A tyrosine on one strand of the target, a NIPSNAP domain-containing protein from Lactobacillaceae, lay amid a hydrophobic patch of methionine, phenylalanine, isoleucine and valine. A helical minibinder of 79 residues was modeled against this patch, and each mutant was compared with the working design, the best version up to that point. Every structure and binding effect described here was predicted by computation rather than measured.

Target sequence: MKQLRIYTLKDQAAAHEYLENHWTKHLVSLPKFGIHVEKVFGENNPSGNCRVFALVSSSQDNLHELNAKYMQSDAFKDDMQGFDMTKIVSVEDVDLFPGENISNLF

Starting binder sequence: MSVIEIVERLREGNDLSDEEVESLLRVLLAHLEAGGLSAAEFSKIPNNLMLIYYLVGELKDEELREALFKRLEEVATSQ

The two are predicted to dock like this:
Amino acid sequence: MKQLRIYTLKDQAAAHEYLENHWTKHLVSLPKFGIHVEKVFGENNPSGNCRVFALVSSSQDNLHELNAKYMQSDAFKDDMQGFDMTKIVSVEDVDLFPGENISNLF
Amino acid sequence: MSVIEIVERLREGNDLSDEEVESLLRVLLAHLEAGGLSAAEFSKIPNNLMLIYYLVGELKDEELREALFKRLEEVATSQ
């Protein structure tokens, strides 16, 4: 199962802080909960809200449950320590179907 | 107090005491126990999952913390 996580931050500085200081911690913690991080990207937007995109996957078919277990954990609290959570405007989770099926058509 | 008002207070509540945060989270639990939120309704409340999970995780009342975690997970997995 694959999922695109979309974090909308209040501005570019908040997005850089979240990506550089906190997503680096998520890279260590998420695999312990069966969540593989494939790639993380920052949106190049110097004005207004700025997004961070994370492509995640698991061999299990329930990424929502795995993420809920993570967010209940001390690992989540430790990962987010020192970050002003109000800088996160929204979080969206977009479930993805496998791109390999589309690639095989070409 | 609606769920949206609760989340707005928690987001803008730099001056909230631990007691005020706990009180708001008890009202949130009452909404969740009443079956008052579908996953679609809950998803309309921006950034509520990360902030709410963080605040619930800091609760000292274990029974309240566990009840909230259970209900939040039920909403997240009911899709």

The binder's third helix formed the center of the interface. Its Met50 rested against that tyrosine, target Tyr7, along with Phe76, Met80, Met85, Ile88 and Val91. Nearby, binder Tyr53 covered target Met71 and Gln72, and binder Tyr54 covered target Phe76, Lys77 and Met80. On one flank, Arg11 of the first helix hydrogen-bonded to the target backbone at Thr86 and Ile88. On the other, Phe69, Glu73 and Thr77 of the fourth helix met the target's helical stretch from Glu65 to Gln72.

The first mutant was Gly57Asp, and the modeled complex suggested that it greatly loosened binding. Gly57, in the third helix, had hydrogen-bonded through its backbone to target Lys77. The aspartate still touched Lys77, but it lost that bond and brought a negative charge close to target Asp74. Binder Arg11 also lost its backbone bonds, although new hydrogen bonds formed elsewhere. Charge repulsion may have compounded the difficulty of fitting a side chain where the backbone approached the target so closely.

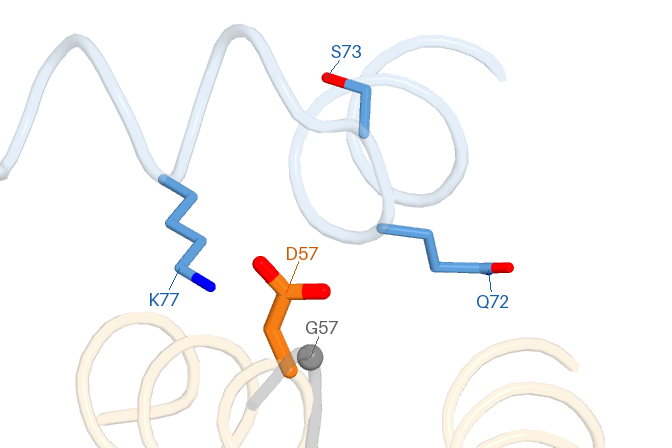
Gly57Asp is shown with target Gln72, Ser73 and Lys77, with the old residue in gray, the new one in orange and the target's residues in blue. Dashes in these pictures mark polar contacts in a single prediction; the description keeps to bonds found in a majority of the models.

For Leu49Ile, the predicted result was a gain in binding. The leucine, also in the third helix, had only grazed target Met71, whereas isoleucine settled against both Met71 and Val91. Binder Asn47 gained a backbone-to-backbone hydrogen bond with Val91, and binder Tyr54 reached target Met85. The two side chains are the same size, so the benefit probably came from shape: isoleucine branches nearer the backbone, which seemed to suit this edge of the patch. Leu49Ile entered the working design.

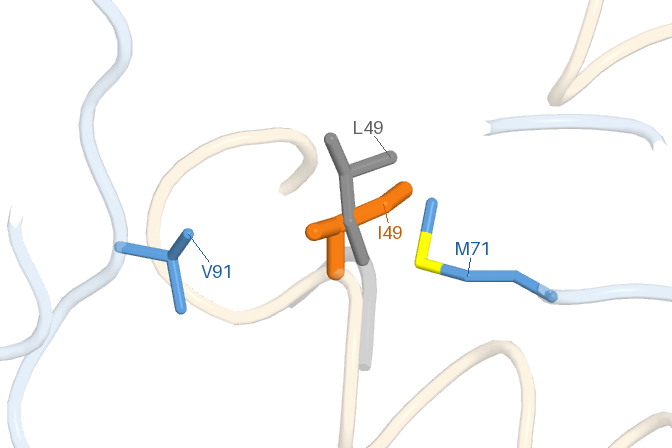
Leu49Ile is shown with target Met71 and Val91.

The Phe69Gln mutant was computed to lose a great deal of affinity. Both residues lay against target Gln72 from the fourth helix, so the contact partner did not change. Elsewhere, binder Tyr54 lost target Met85, while binder Arg11 and Asn48 gained bonds to the target backbone. A flat, rigid ring plausibly offered Gln72 a better surface than a flexible polar chain did, and it may also have supported the binder's own fold.

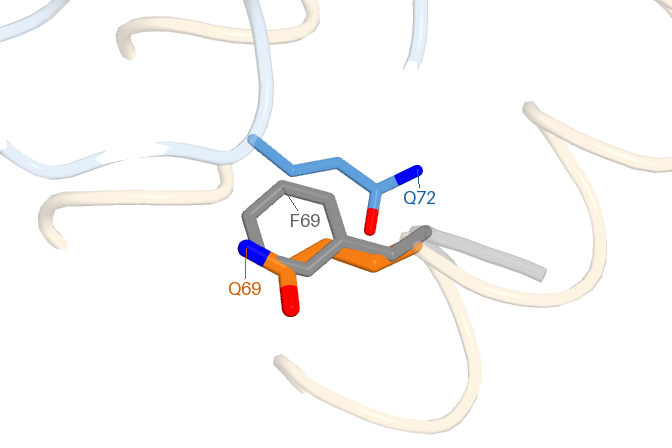
Phe69Gln is shown beside target Gln72.

In silico, Arg11Ala lowered affinity for the target. The arginine had leaned on target Thr86 and hydrogen-bonded to the backbone of Thr86 and Ile88, while alanine kept only a faint touch on Thr86. Arginine carries several hydrogen-bond donors at the end of a long chain, a good match for exposed carbonyl oxygens. Losing those bonds was the likely cost, and Arg11 stayed.

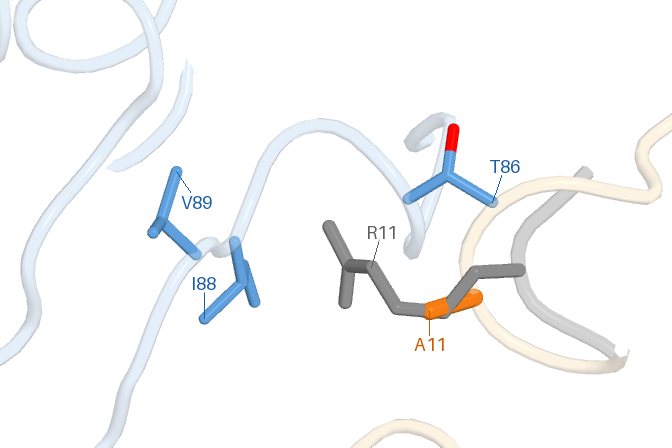
Arg11Ala is shown with target Thr86, Ile88 and Val89.

The computed verdict on Asn48Phe was that it strongly destabilized binding. Asn48, in the third helix, had only brushed target Val89, and the phenylalanine found no lasting contact. Although binder Met50 gained target Met71, Arg11 lost both backbone bonds and Asn47 lost its bond to target Val91. The bulky ring apparently disturbed its neighbors, which suggests that a position can matter even when it hardly meets the target.

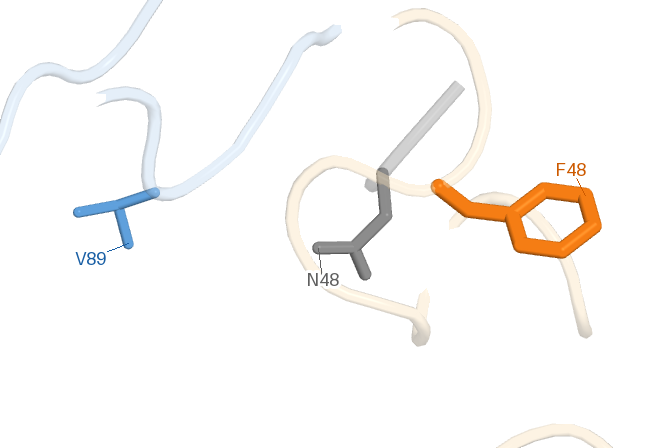
Asn48Phe is shown with target Val89.

The predicted effect of Ala76Arg on binding was highly unfavorable. In the fourth helix, the alanine had scarcely reached target His64, and arginine made fuller contact with it. However, binder Glu73 lost its contact with target Ala68 and its salt bridge to target Lys69, and binder Thr77 came away from target Glu65. The long, charged side chain seemed to win one contact at the expense of several along the same helix.

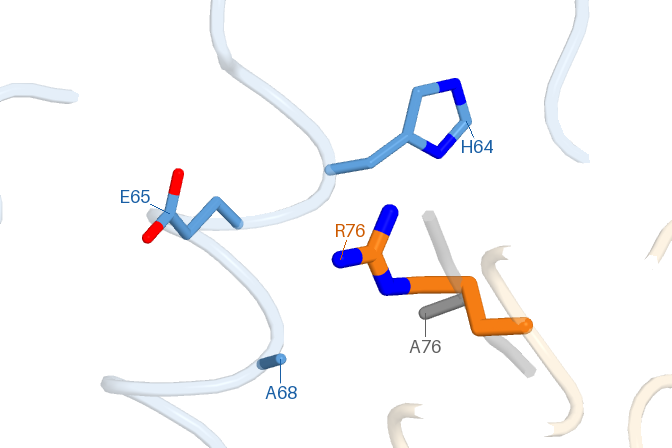
Ala76Arg is shown with target His64, Glu65 and Ala68.

Modeling of Arg11Ser/Gly57Tyr pointed to much looser binding. Serine gave up the arginine's bonds to target Thr86 and Ile88. Tyrosine traded the glycine's backbone bond to target Lys77 for contacts with Gln72, Asp74 and Lys77, including a hydrogen bond to Asp74. The binder also shifted on the target, and its Met50 lost contact with target Tyr18. Neither replacement was tested alone, though the missing arginine probably contributed, given the result for Arg11Ala.

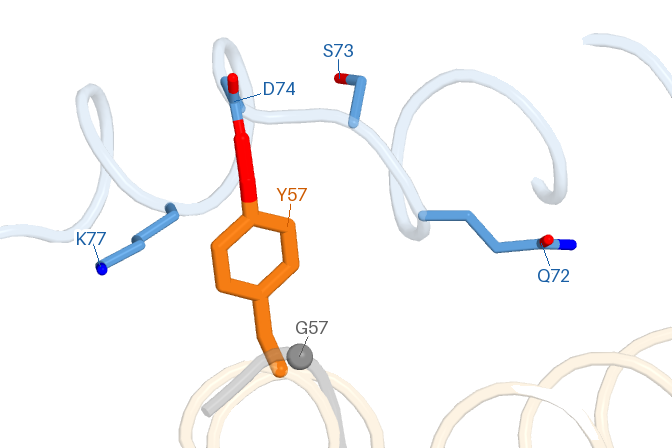
Gly57Tyr is shown with target Gln72, Ser73, Asp74 and Lys77.

The prediction for Ala76Gln was a gain in binding. Where alanine had only skimmed target His64, glutamine lay against target Ala68, and binder Thr77 picked up a contact with His64. None of the losses seen with arginine occurred. The position evidently had room for a larger residue, and a neutral one of moderate length may have filled it without displacing its neighbors. Ala76Gln joined Leu49Ile in the working design.

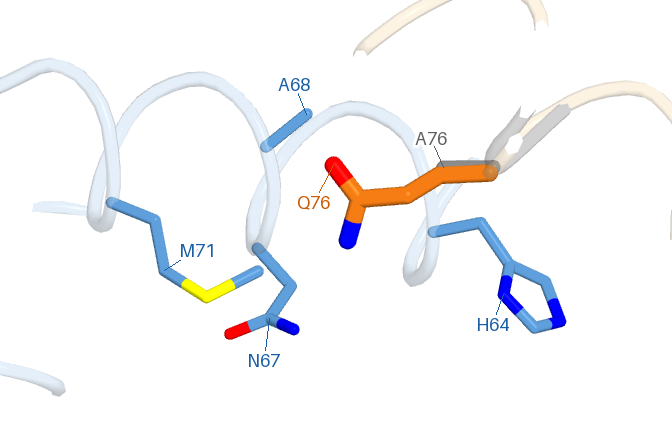
Ala76Gln is shown with target His64, Asn67, Ala68 and Met71.

The Tyr53Gln mutant kept about the same predicted affinity. The tyrosine had covered target Met71 and Gln72, while glutamine retained only Met71. The ring and its contact with Gln72 therefore appeared dispensable, perhaps because glutamine's methylene groups were enough to cover the methionine. With no clear gain, the working design kept Tyr53.

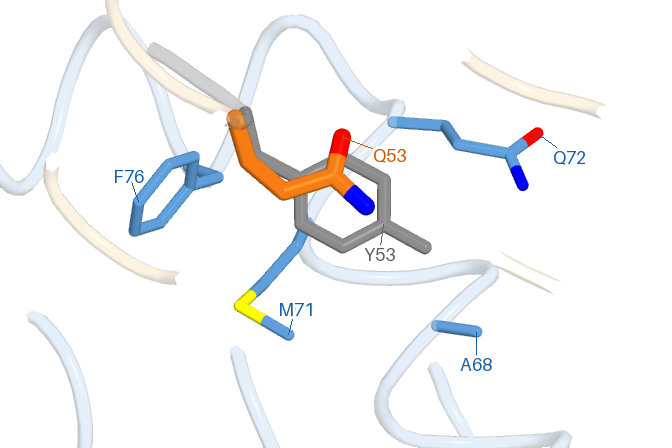
Tyr53Gln is shown with target Ala68, Met71, Gln72 and Phe76.

By computation, Asn47His was expected to lower affinity. Histidine made the same backbone-to-backbone hydrogen bond with target Val91 as asparagine had, which is possible because such a bond uses no side-chain atoms. The contacts did not explain the loss, and the replacement was dropped.

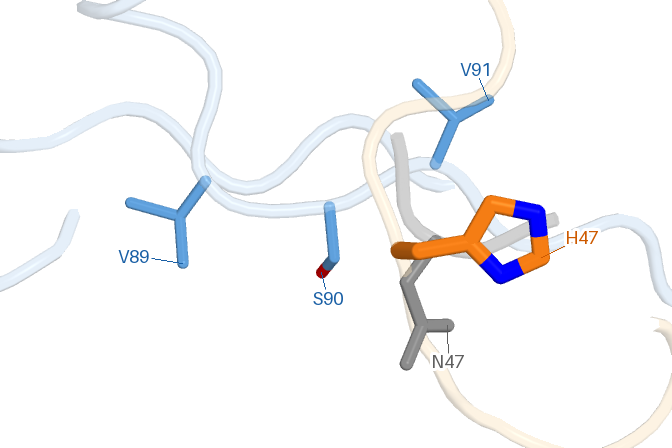
Asn47His is shown with target Val89, Ser90 and Val91.

Phe69Tyr was judged roughly neutral for binding in the model. Tyrosine rested on target Gln72 just as phenylalanine had, and its hydroxyl added no new bond to the target. Set beside Phe69Gln, this suggested that the aromatic ring was the useful feature. Phe69 remained in the working design.

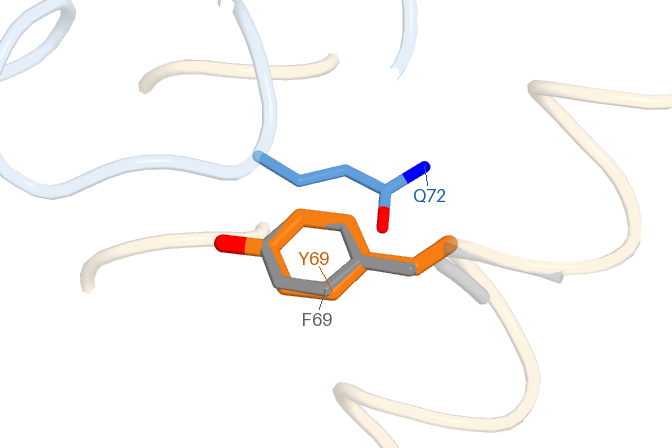
Phe69Tyr is shown beside target Gln72.

Asn47Met had an unfavorable computed effect on binding. The backbone bond to target Val91 survived, but binder Arg11 lost its hold on target Thr86 and Ile88. Binder Asn48 instead touched Ile88 and bonded to the target backbone at Met85 and Ile88. These new contacts apparently did not make up for losing the asparagine at position 47 and the arginine's bonds.

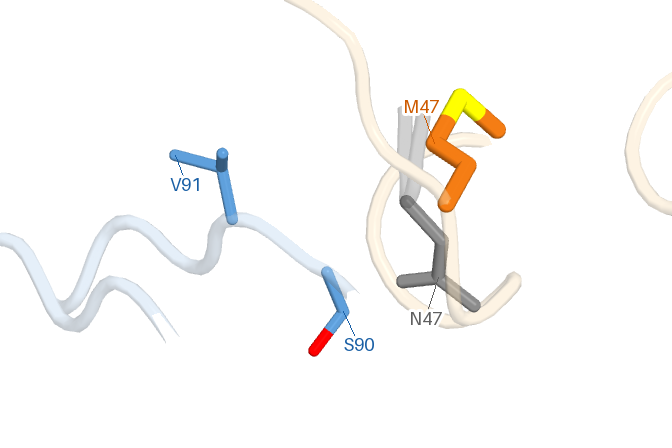
Asn47Met is shown with target Ser90 and Val91.

The modeled complex indicated that Asn47Thr loosened binding. Threonine is small and polar, yet it produced the same rearrangement as methionine: the bond to target Val91 stayed, binder Arg11 let go, and binder Asn48 engaged target Met85 and Ile88. Three quite different side chains had now fallen short of asparagine. Because histidine did so without dislodging Arg11, the shared cause may have been asparagine's particular fit or backbone preference beside the target strand.

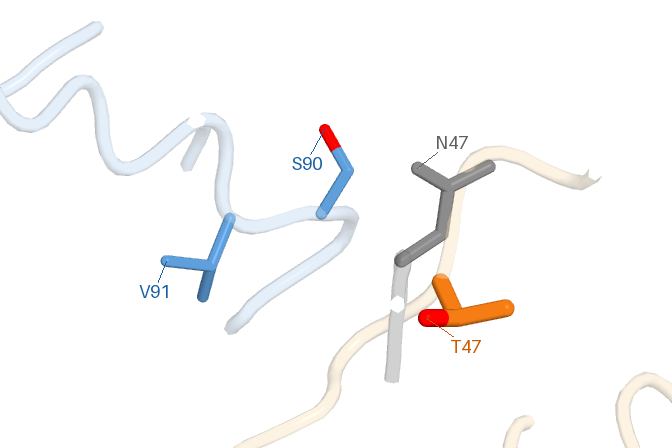
Asn47Thr is shown with target Ser90 and Val91.

For Phe69Leu, the calculation returned a loss of binding. Leucine still touched target Gln72, and the predicted penalty was smaller than glutamine's had been on an earlier working design. One reading of the series is that hydrophobic bulk supplied part of what this position needed and a flat aromatic face supplied the rest.

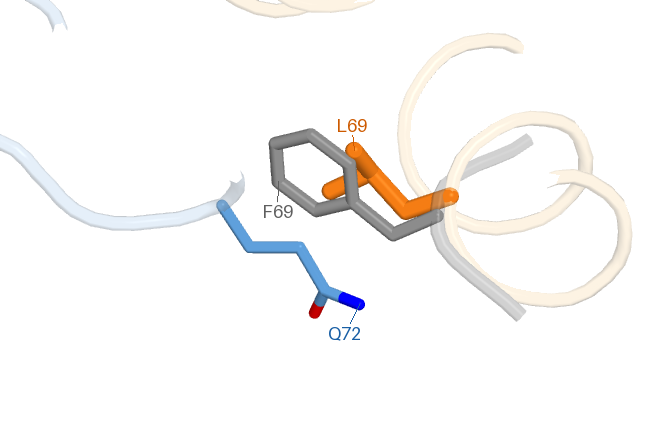
Phe69Leu is shown beside target Gln72.

The Tyr53Gln/Glu73Lys mutant suffered a large drop in predicted affinity. Binder Glu73 had sat near the like charge of target Glu65, but it had also formed a salt bridge with target Lys69 and a hydrogen bond with target Gln72. Lysine exchanged both for a salt bridge to Glu65, while binder Gln53 and the backbone of Phe69 bonded to Gln72. Farther away, binder Arg11 lost target Thr86 and touched Val89. Since Tyr53Gln alone had been neutral, the lysine, by itself or in combination, was the likely cause. Relieving one repulsion may not repay the loss of a residue's other partners.

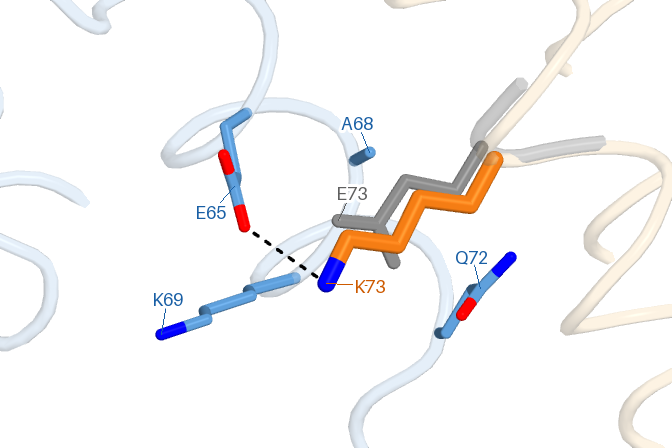
Glu73Lys is shown with target Glu65, Ala68, Lys69 and Gln72.

In silico, Gly13Val/Pro46Lys raised affinity for the target. Gly13, in a binder loop, had made no lasting contact, and valine only grazed target Thr86. At position 46 in the third helix, proline and lysine both just brushed target Val91. Around them, binder Asn14 gained a hydrogen bond to target Asp84, and Arg11 moved its packing from target Thr86 to Val89. Binder Met50 lost target Tyr18, and Leu51 lost target Met85. Replacing glycine restricts a backbone and replacing proline frees one, so the benefit may have been indirect, but neither replacement could be credited alone. Both were carried forward.

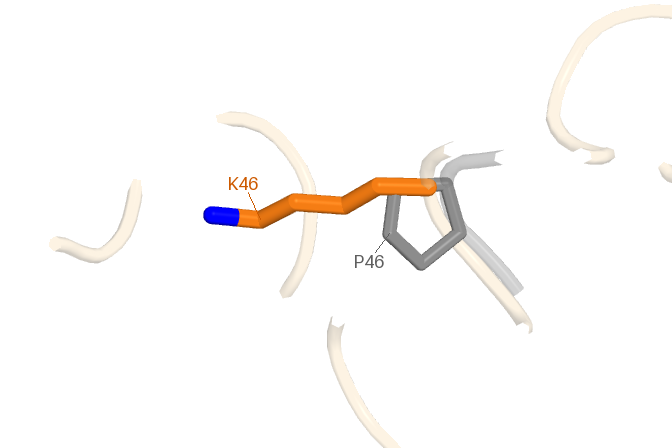
Pro46Lys is shown with no target residue close enough to be drawn.

The best design overall was Gly13Val/Pro46Lys/Leu49Ile/Ala76Gln. It was predicted to bind far better than the starting binder, and its interface was modeled with confidence.

Final binder sequence: MSVIEIVERLREVNDLSDEEVESLLRVLLAHLEAGGLSAAEFSKIKNNIMLIYYLVGELKDEELREALFKRLEEVQTSQ

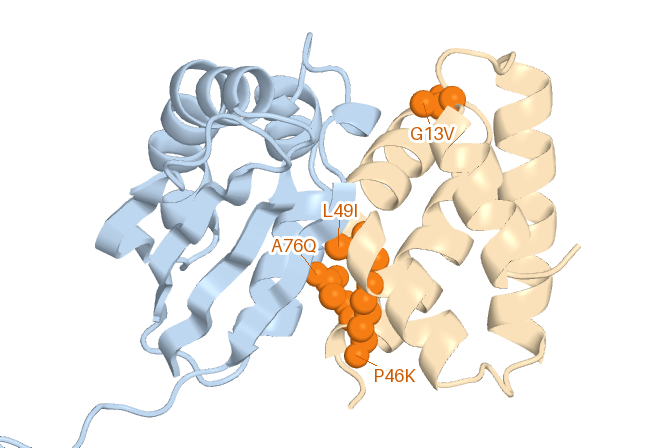
The whole final complex is shown with the target in pale blue, the binder in pale orange and the side chains that differ from the start as orange spheres.

Against this target, the predictions favored a hydrophobic center on the binder's third helix. Met50 and Tyr54 covered the patch around target Phe76, Met80 and Met85, although neither was varied. Isoleucine was preferred to leucine at position 49, facing target Met71, while position 53 accepted tyrosine or glutamine. On one flank, the models favored Arg11 bonding to the target backbone, asparagine at position 47, and the pair Val13 and Lys46. On the other, they favored an aromatic ring at position 69 and glutamate at 73, both meeting target Gln72, with glutamine at 76 against target Ala68.

The predictions argued against shortening Arg11, replacing Asn47 or Gly57, putting a bulky ring at position 48, or placing a positive charge at 73 or 76. They tended to reward modest additions that left the binder's hydrogen bonds and salt bridges in place, and to penalize new contacts made at their expense.